Residue replacements in a nanobody against an Alkaliphilus metallophosphoesterase

The target is a metallophosphoesterase of the calcineurin superfamily from Alkaliphilus, possibly one domain of the full protein. The binder is a nanobody, and each chain is numbered sequentially.

Target sequence: MKNIIKKWMYLLLDKPLIPEELMEAKGPLLLHISDTPMEVYSFIYKLVNLINPQYIVHTGDIVDNIKLENFKNRLADYQTNLEKFVDKIEKIHRGEIYYVIGNHDKMKSVQGVTKKGTILYEGKINIEGKTFYLRHNYRRVETKADYYLYGHRFEPKHKKIRSQQLLNGILNINVIDLSTGLIYQIDYPMATNQFRKMERGRIGF

Starting nanobody sequence, the first parent sequence: QVQLQESGGGLVQAGGSLRLSCAASGSSISKSRLGWYRQAPGKQREFVAISRVRGTYYAGSVKGRFTISRDNAKNTVYLQMNSLEPEDTAVYYCNVGNWFGNYWGQGTQVTVSA

A model of the two together, with the target as the first chain:
Amino acid sequence: MKNIIKKWMYLLLDKPLIPEELMEAKGPLLLHISDTPMEVYSFIYKLVNLINPQYIVHTGDIVDNIKLENFKNRLADYQTNLEKFVDKIEKIHRGEIYYVIGNHDKMKSVQGVTKKGTILYEGKINIEGKTFYLRHNYRRVETKADYYLYGHRFEPKHKKIRSQQLLNGILNINVIDLSTGLIYQIDYPMATNQFRKMERGRIGF
Amino acid sequence: QVQLQESGGGLVQAGGSLRLSCAASGSSISKSRLGWYRQAPGKQREFVAISRVRGTYYAGSVKGRFTISRDNAKNTVYLQMNSLEPEDTAVYYCNVGNWFGNYWGQGTQVTVSA
């Protein structure tokens, strides 16, 4: 009710709807995003400025309004928008950033534009004494990690399996307070899924 | 739009004190997130102190020795550094974040000699 009215006002003002508790979080913070169409980049920049995360993890499909796997003739458009995002995000973000390569990304393009990002197809990393498994499209793996960050499809949704926290970055933005383990979930702008132009036949979308 | 100027750095003997200042111009800091960060040569930048609206947080290595504070009337944030140690040697950066942006100072050098 009141949150719906706030959401409408924030969309009109191009302003993230932030849980008030996040503004008082201890940190360091990790920001998890995925499958970002160019239309949400400005929203992401404002969020990064507001919360000042120490870590950003993008779990793939950085220019998601361009389905590069299916439309390879769009490489120049992909490259232009990739440069815009990476140049801007790395200018405002003073911490570490990780790029997982999605099915609509091109590794060599990301390598050519990032100045400080860590790039991977998938793998386990250590951040602040916690382990993160990163992959664009979720698949069951036998590795033991505290967190599993992914995107690509709407399933599986966020859940905890034993001691492992699964977080899906296409559903919403996930912000983790690495000192407390608290997780704050922030909605993408209302029309984000329309801009993603989801592929036919995917299970869960 | 917000400009930040750090001052108060310098050379100090171990056990001494310094007070860093960060004067902001262009916008009020009264409802902003305020922070101090530092970067030693060859190391990544680390957080030192953060002042939010309600809470104040310190890195474990400085807790009890450093105090962040703000003076809204002077639009200035401070870092009082006591009982300085050689491992506190770094460039110290002021950070101010609000809805309009995330602003950083140019940095001020602090050198603590044995």

Every structure and binding effect described here was computed; nothing was measured in a laboratory.

The first variant changed tyrosine 57 to tryptophan, in CDR2, and it ranked worse than the parent sequence. The side chain of Tyr57 had hydrogen-bonded to the backbone of target Glu24 and packed against target Ala25 and Lys26. Tryptophan keeps an aromatic ring but is bulkier and lacks the hydroxyl, which may be why it suited this spot less well. The variant's own contacts could not be predicted reliably. Tyr57 was kept.

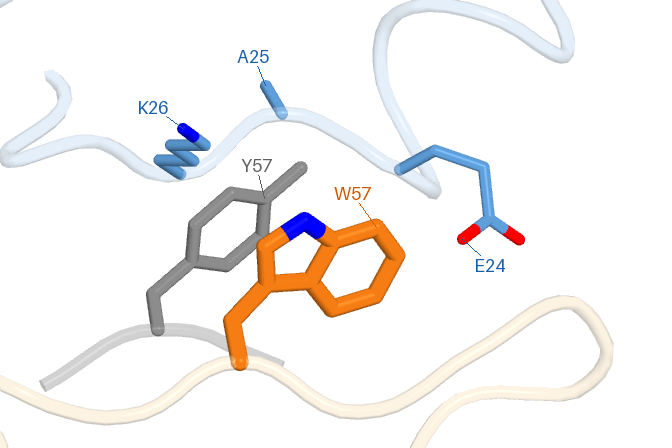
Tyrosine 57 to tryptophan, with the old side chain in gray, the new one in orange and target residues Glu24, Ala25 and Lys26 in blue. The close-ups each come from a single predicted structure, whose polar contacts are dashed; the text counts only contacts that most of the models share.

In CDR3, asparagine 95 to lysine was predicted to diminish binding. Asn95 had hydrogen-bonded to target Asn52, a pairing of two polar, uncharged side chains. Lysine is longer and carries a positive charge, so it probably could not take over that role neatly, though its modelled position was uncertain. The parent sequence stayed unchanged.

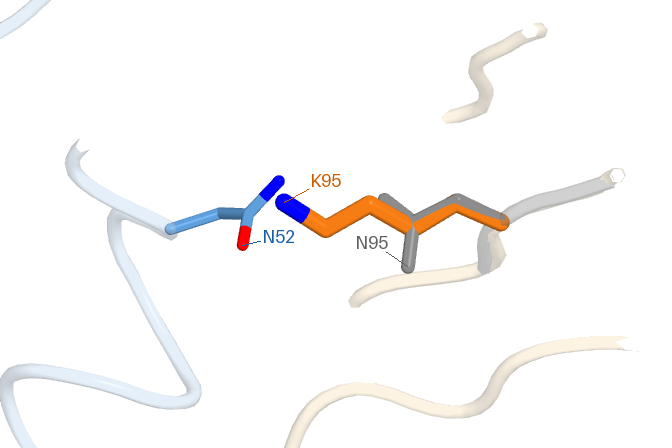
Asparagine 95 to lysine, laid onto the parent's pose, with target residue Asn52.

Glycine 101 to alanine, also in CDR3, made almost no difference to the prediction. Gly101 had only grazed target Asn49, and alanine adds just one methyl group, so a small effect is unsurprising. The placement of the variant was not dependable enough to compare contacts. Gly101 was retained.

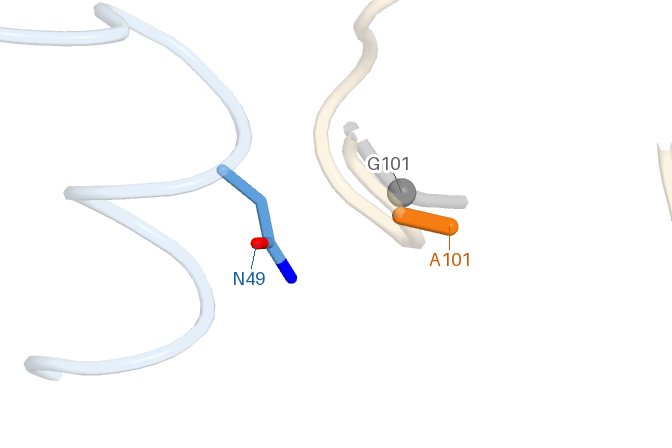
Glycine 101 to alanine, with target residue Asn49.

Leucine 34 to glycine, in CDR1, came out ahead in the prediction and was carried forward. Neither residue had a lasting contact with the target, so any benefit must have been indirect. Elsewhere, the binder's Arg54 gained a salt bridge with target Glu20 and Trp99 gained packing on target Phe43, while Arg52 lost a hydrogen bond to the backbone of target Met23. These shifts accompany the improvement but do not prove its cause.

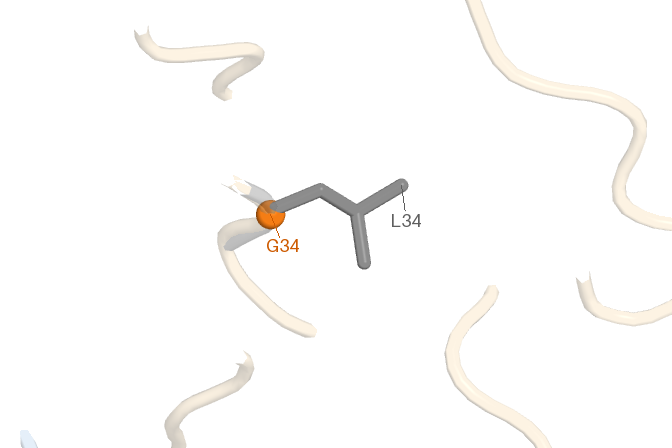
Leucine 34 to glycine, with no target residue close enough to be drawn.

The next variant paired two replacements, arginine 54 to glutamine in CDR2 and asparagine 98 to aspartate in CDR3, and it ranked far worse. Arg54 had formed the salt bridge with target Glu20, packed on target Glu24 and hydrogen-bonded to Glu24 through its own backbone. Asn98 had touched target Asn49 and Leu50 only lightly. Glutamine has no charge to offer the acidic residues, a plausible reason for some of the loss, but the pair cannot be separated. Neither was kept.

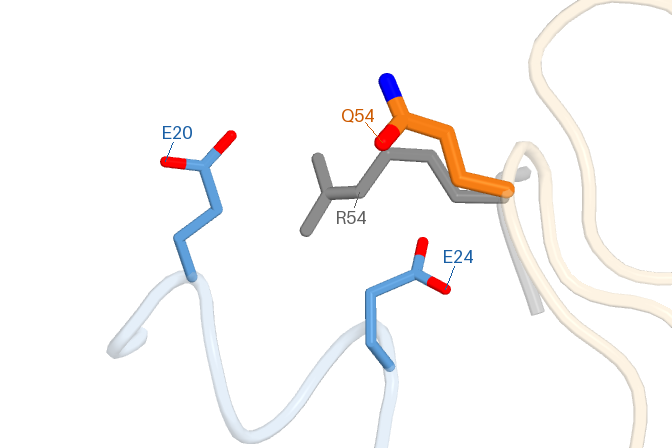
Arginine 54 to glutamine, laid onto the parent's pose, with target residues Glu20 and Glu24.

Arginine 52 to lysine, in CDR2, was combined with asparagine 98 to alanine, and the variant came out behind in the prediction. The side chain of Arg52 had packed on target Glu24 and hydrogen-bonded to the backbone of target Ala25; Asn98 had made only its light contacts. Lysine preserves the positive charge but has fewer hydrogen-bonding groups than arginine, which may have mattered. Which replacement did the harm remains open, and both were dropped.

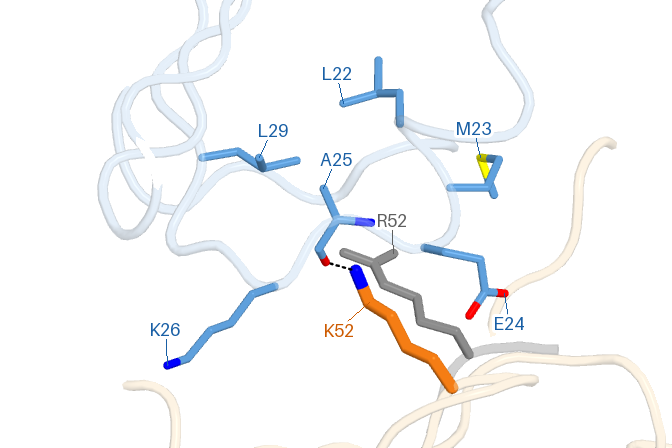
Arginine 52 to lysine, with target residues Leu22, Met23, Glu24, Ala25, Lys26 and Leu29.

Tryptophan 99 to tyrosine, in CDR3, was expected to hurt binding. The side chain of Trp99 had hydrogen-bonded to the backbone of target Asp14 and packed on a broad patch formed by target Lys15, Pro16, Phe43, Lys46, Leu47 and Leu50. Tyrosine is aromatic too, but its smaller ring system probably covered less of that patch. Trp99 remained in the parent sequence.

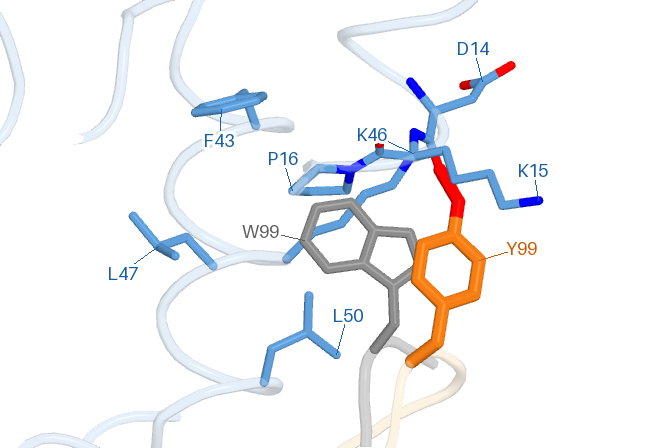
Tryptophan 99 to tyrosine, with target residues Asp14, Lys15, Pro16, Phe43, Lys46, Leu47 and Leu50.

Tryptophan 99 to phenylalanine was then joined to phenylalanine 100 to asparagine, and this variant ranked far worse. Trp99 had the same broad contacts as before, whereas Phe100 had only brushed target Lys15 and Asn49. The smaller ring at position 99 is a likely contributor, but the paired design leaves the share of each replacement unknown. The parent sequence was not altered.

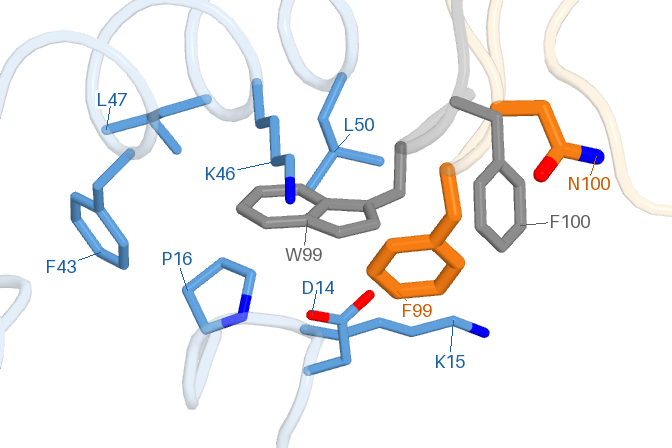
Tryptophan 99 to phenylalanine and phenylalanine 100 to asparagine, laid onto the parent's pose, with target residues Asp14, Lys15, Pro16, Phe43, Lys46, Leu47 and Leu50.

Tyrosine 57 to arginine was predicted to diminish binding strongly. Tyr57 still hydrogen-bonded to the backbone of target Glu24 and packed on target Ala25 and Lys26. Arginine gives up the aromatic ring and brings a positive charge near Lys26, which probably repelled it. Tyr57 was kept again.

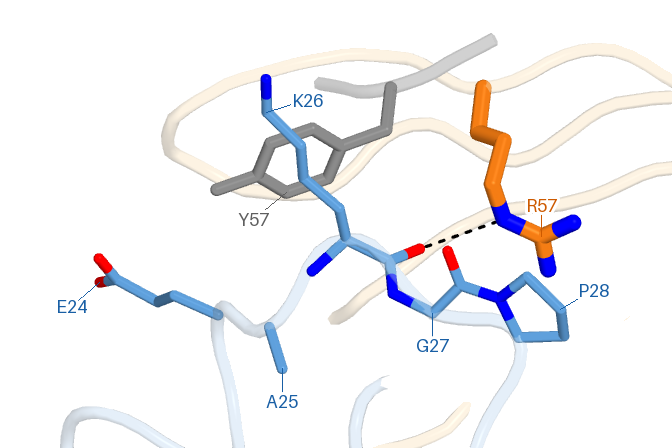
Tyrosine 57 to arginine, with target residues Glu24, Ala25, Lys26, Gly27 and Pro28.

Glycine 101 to tryptophan was predicted to boost binding, and it entered the parent sequence. Surprisingly, the large side chain touched target Asn49 no more firmly than glycine had. The binder also lost the salt bridge from Arg54 to target Glu20 and the packing of Tyr57 on target Ala25. The listed contacts therefore do not explain the gain.

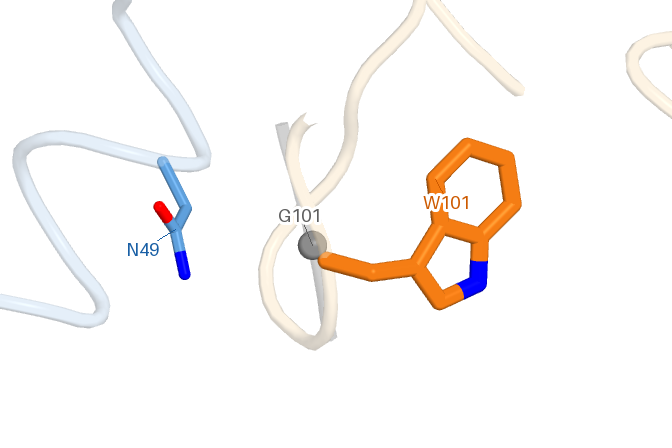
Glycine 101 to tryptophan, with target residue Asn49.

Arginine 52 to serine, together with phenylalanine 100 to proline, ranked far worse. Arg52 had still packed on target Glu24 and hydrogen-bonded to the backbone of target Ala25, while Phe100 had just touched target Asn49. Serine is short and uncharged, so it probably could not replace arginine's reach or charge. Proline may have contributed as well, and the two effects were not isolated. Both were rejected.

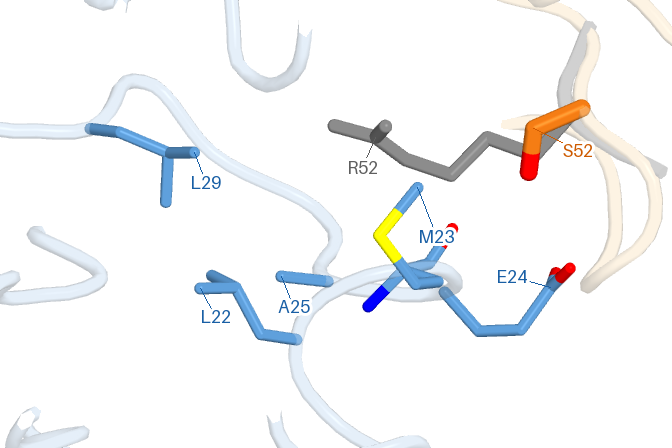
Arginine 52 to serine, laid onto the parent's pose, with target residues Leu22, Met23, Glu24, Ala25 and Leu29.

Valine 53 to alanine in CDR2 and tryptophan 101 to glutamate in CDR3 were made together, and the variant came out far behind in the prediction. Val53 had made slight contact with target Glu24, and Trp101 slight contact with target Asn49. Such minor contacts do not account for so large a drop, and the responsible replacement cannot be identified. The parent sequence kept Val53 and Trp101.

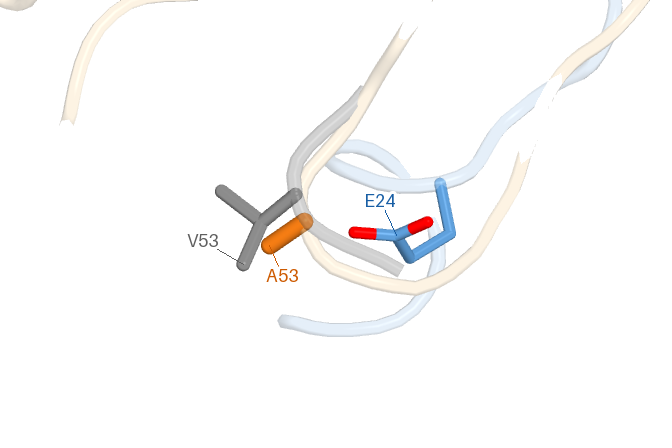
Valine 53 to alanine, with target residue Glu24.

Arginine 33 to tyrosine, in CDR1, was expected to hurt binding badly. The side chain of Arg33 had hydrogen-bonded to the backbone of target Asn49 and Leu50 and packed on target Asn52. Tyrosine has fewer hydrogen-bonding groups and may not have reproduced both bonds here, but its predicted placement was too uncertain to check. Arg33 stayed.

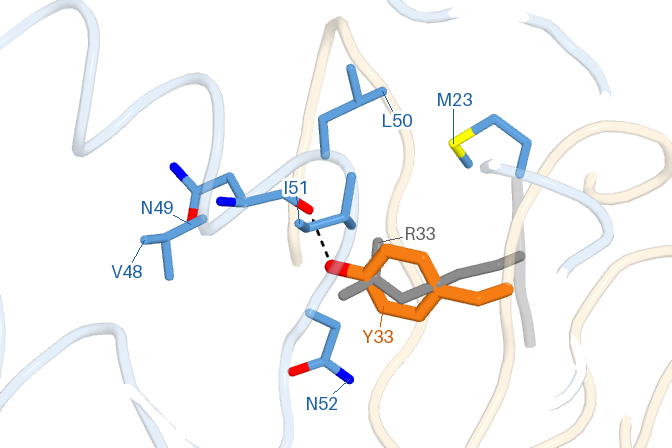
Arginine 33 to tyrosine, with target residues Met23, Val48, Asn49, Leu50, Ile51 and Asn52.

Tryptophan 99 to phenylalanine, this time alone, ranked far worse. Trp99 had been packing on target Lys15, Pro16, Phe43, Lys46, Leu47 and Leu50. With no second replacement to share the blame, the loss points to position 99 itself, probably because phenylalanine's single ring fills less space. Trp99 was retained.

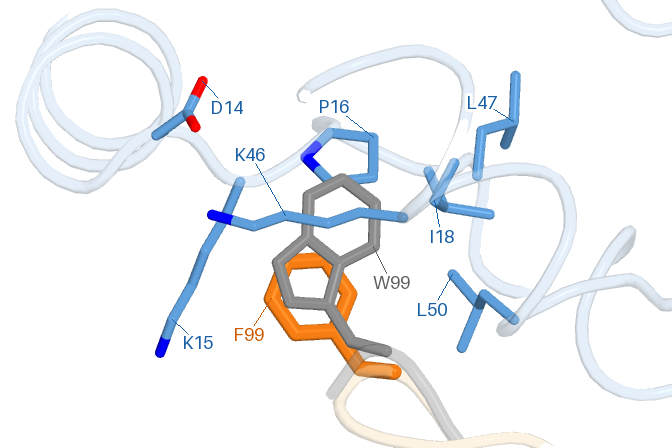
Tryptophan 99 to phenylalanine, with target residues Asp14, Lys15, Pro16, Ile18, Lys46, Leu47 and Leu50.

Tyrosine 58 to proline, in CDR2, ranked better and was carried forward. Tyr58 had made little contact with target Lys26, and proline made no lasting contact at all. Asn102 of the binder also lost its hydrogen bond to target Asn52. Nothing in these contacts accounts for the improvement; proline's rigidity may have acted on the loop, but that is conjecture.

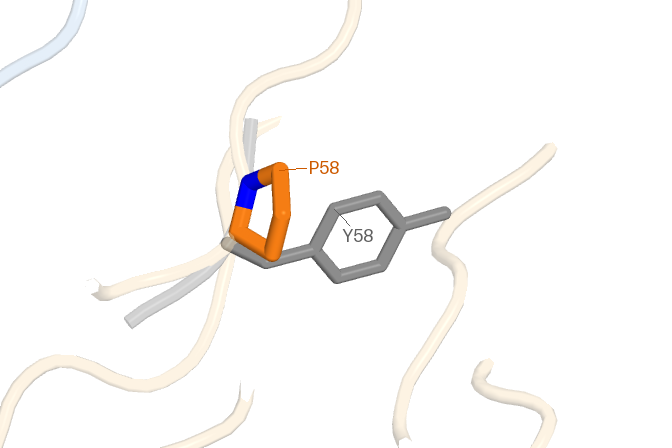
Tyrosine 58 to proline, with no target residue close enough to be drawn.

Arginine 33 to tyrosine was tried again, now with tryptophan 101 to glycine, and the variant came out far ahead in the prediction. Both replacements were adopted. The side chain of Tyr33 hydrogen-bonded to the backbone of target Asn49 and packed on target Leu50, Ile51 and Asn52; Gly101 only skimmed Asn49. The modelled binding pose also shifted. Binder Tyr37 gained packing on target Arg94, Ile50 on target Asn52 and Arg52 on target Leu29, while Arg52 lost its contacts with target Glu24 and Ala25, and Gln44 lost packing on target Glu96. Relieving crowding near Tyr33 is one possible reason, but the pair was not separated, and Pro58 was also new since tyrosine 33 was first tried.

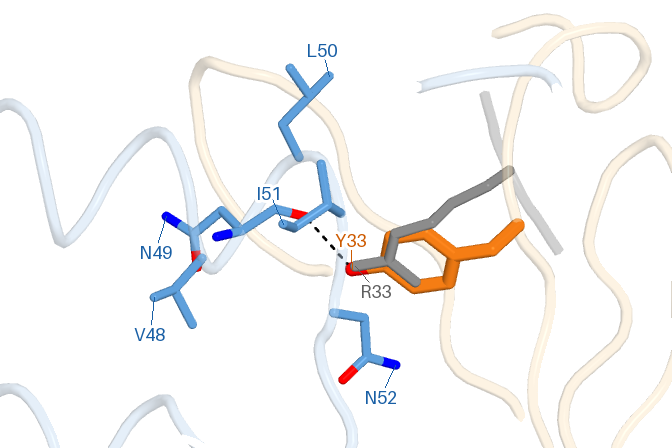
Arginine 33 to tyrosine, with target residues Val48, Asn49, Leu50, Ile51 and Asn52.

This variant was the best of the series, and was predicted to bind far better than the starting nanobody. It differs from the start by tyrosine 33, glycine 34 and proline 58; position 101 returned to its original glycine.

Best nanobody sequence: QVQLQESGGGLVQAGGSLRLSCAASGSSISKSYGGWYRQAPGKQREFVAISRVRGTYPAGSVKGRFTISRDNAKNTVYLQMNSLEPEDTAVYYCNVGNWFGNYWGQGTQVTVSA

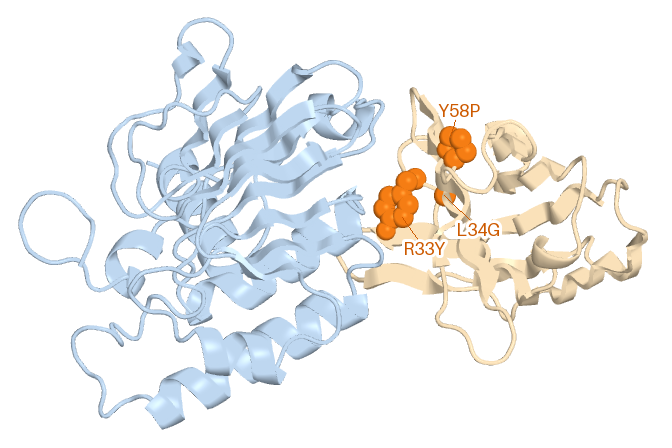
The whole complex, with the target in pale blue, the binder in pale orange and the side chains that differ from the start as orange spheres.

Taken together, the predictions favor a binder that fills the target's patch around Lys15, Pro16, Phe43, Lys46, Leu47 and Leu50 with a large aromatic side chain. Tryptophan 99 did this, and both smaller aromatics ranked worse when tried alone. They also favor tyrosine at position 57, where tryptophan and arginine each lost ground; in the best model it packed on target Pro28, Gln54 and Glu128 and hydrogen-bonded to Glu128.

Arginine appears to suit positions 52 and 54. In the best model, Arg52 hydrogen-bonded to target Gln54 and to the backbone of Ile51 and Asn52, and Arg54 formed a salt bridge with target Glu24. Their replacements were always tested alongside others, so this advice is tentative. Asparagine at 95 was favored over lysine, although that comparison was made only in the starting sequence.

Position 33 shows that context matters: tyrosine was predicted to hurt in one parent sequence and to help greatly in another, alongside glycine 101. Position 101 likewise had no single preference, since tryptophan helped earlier and glycine returned in the best design. Glycine 34 and proline 58 helped without touching the target, so residues outside the contact surface deserve testing too.

The predictions advise against shrinking Trp99, putting a positive charge at position 57, and removing the arginines at 52 and 54 without good reason. One untested concern remains: binder Arg45 sits close to target Arg94, where like charges should repel.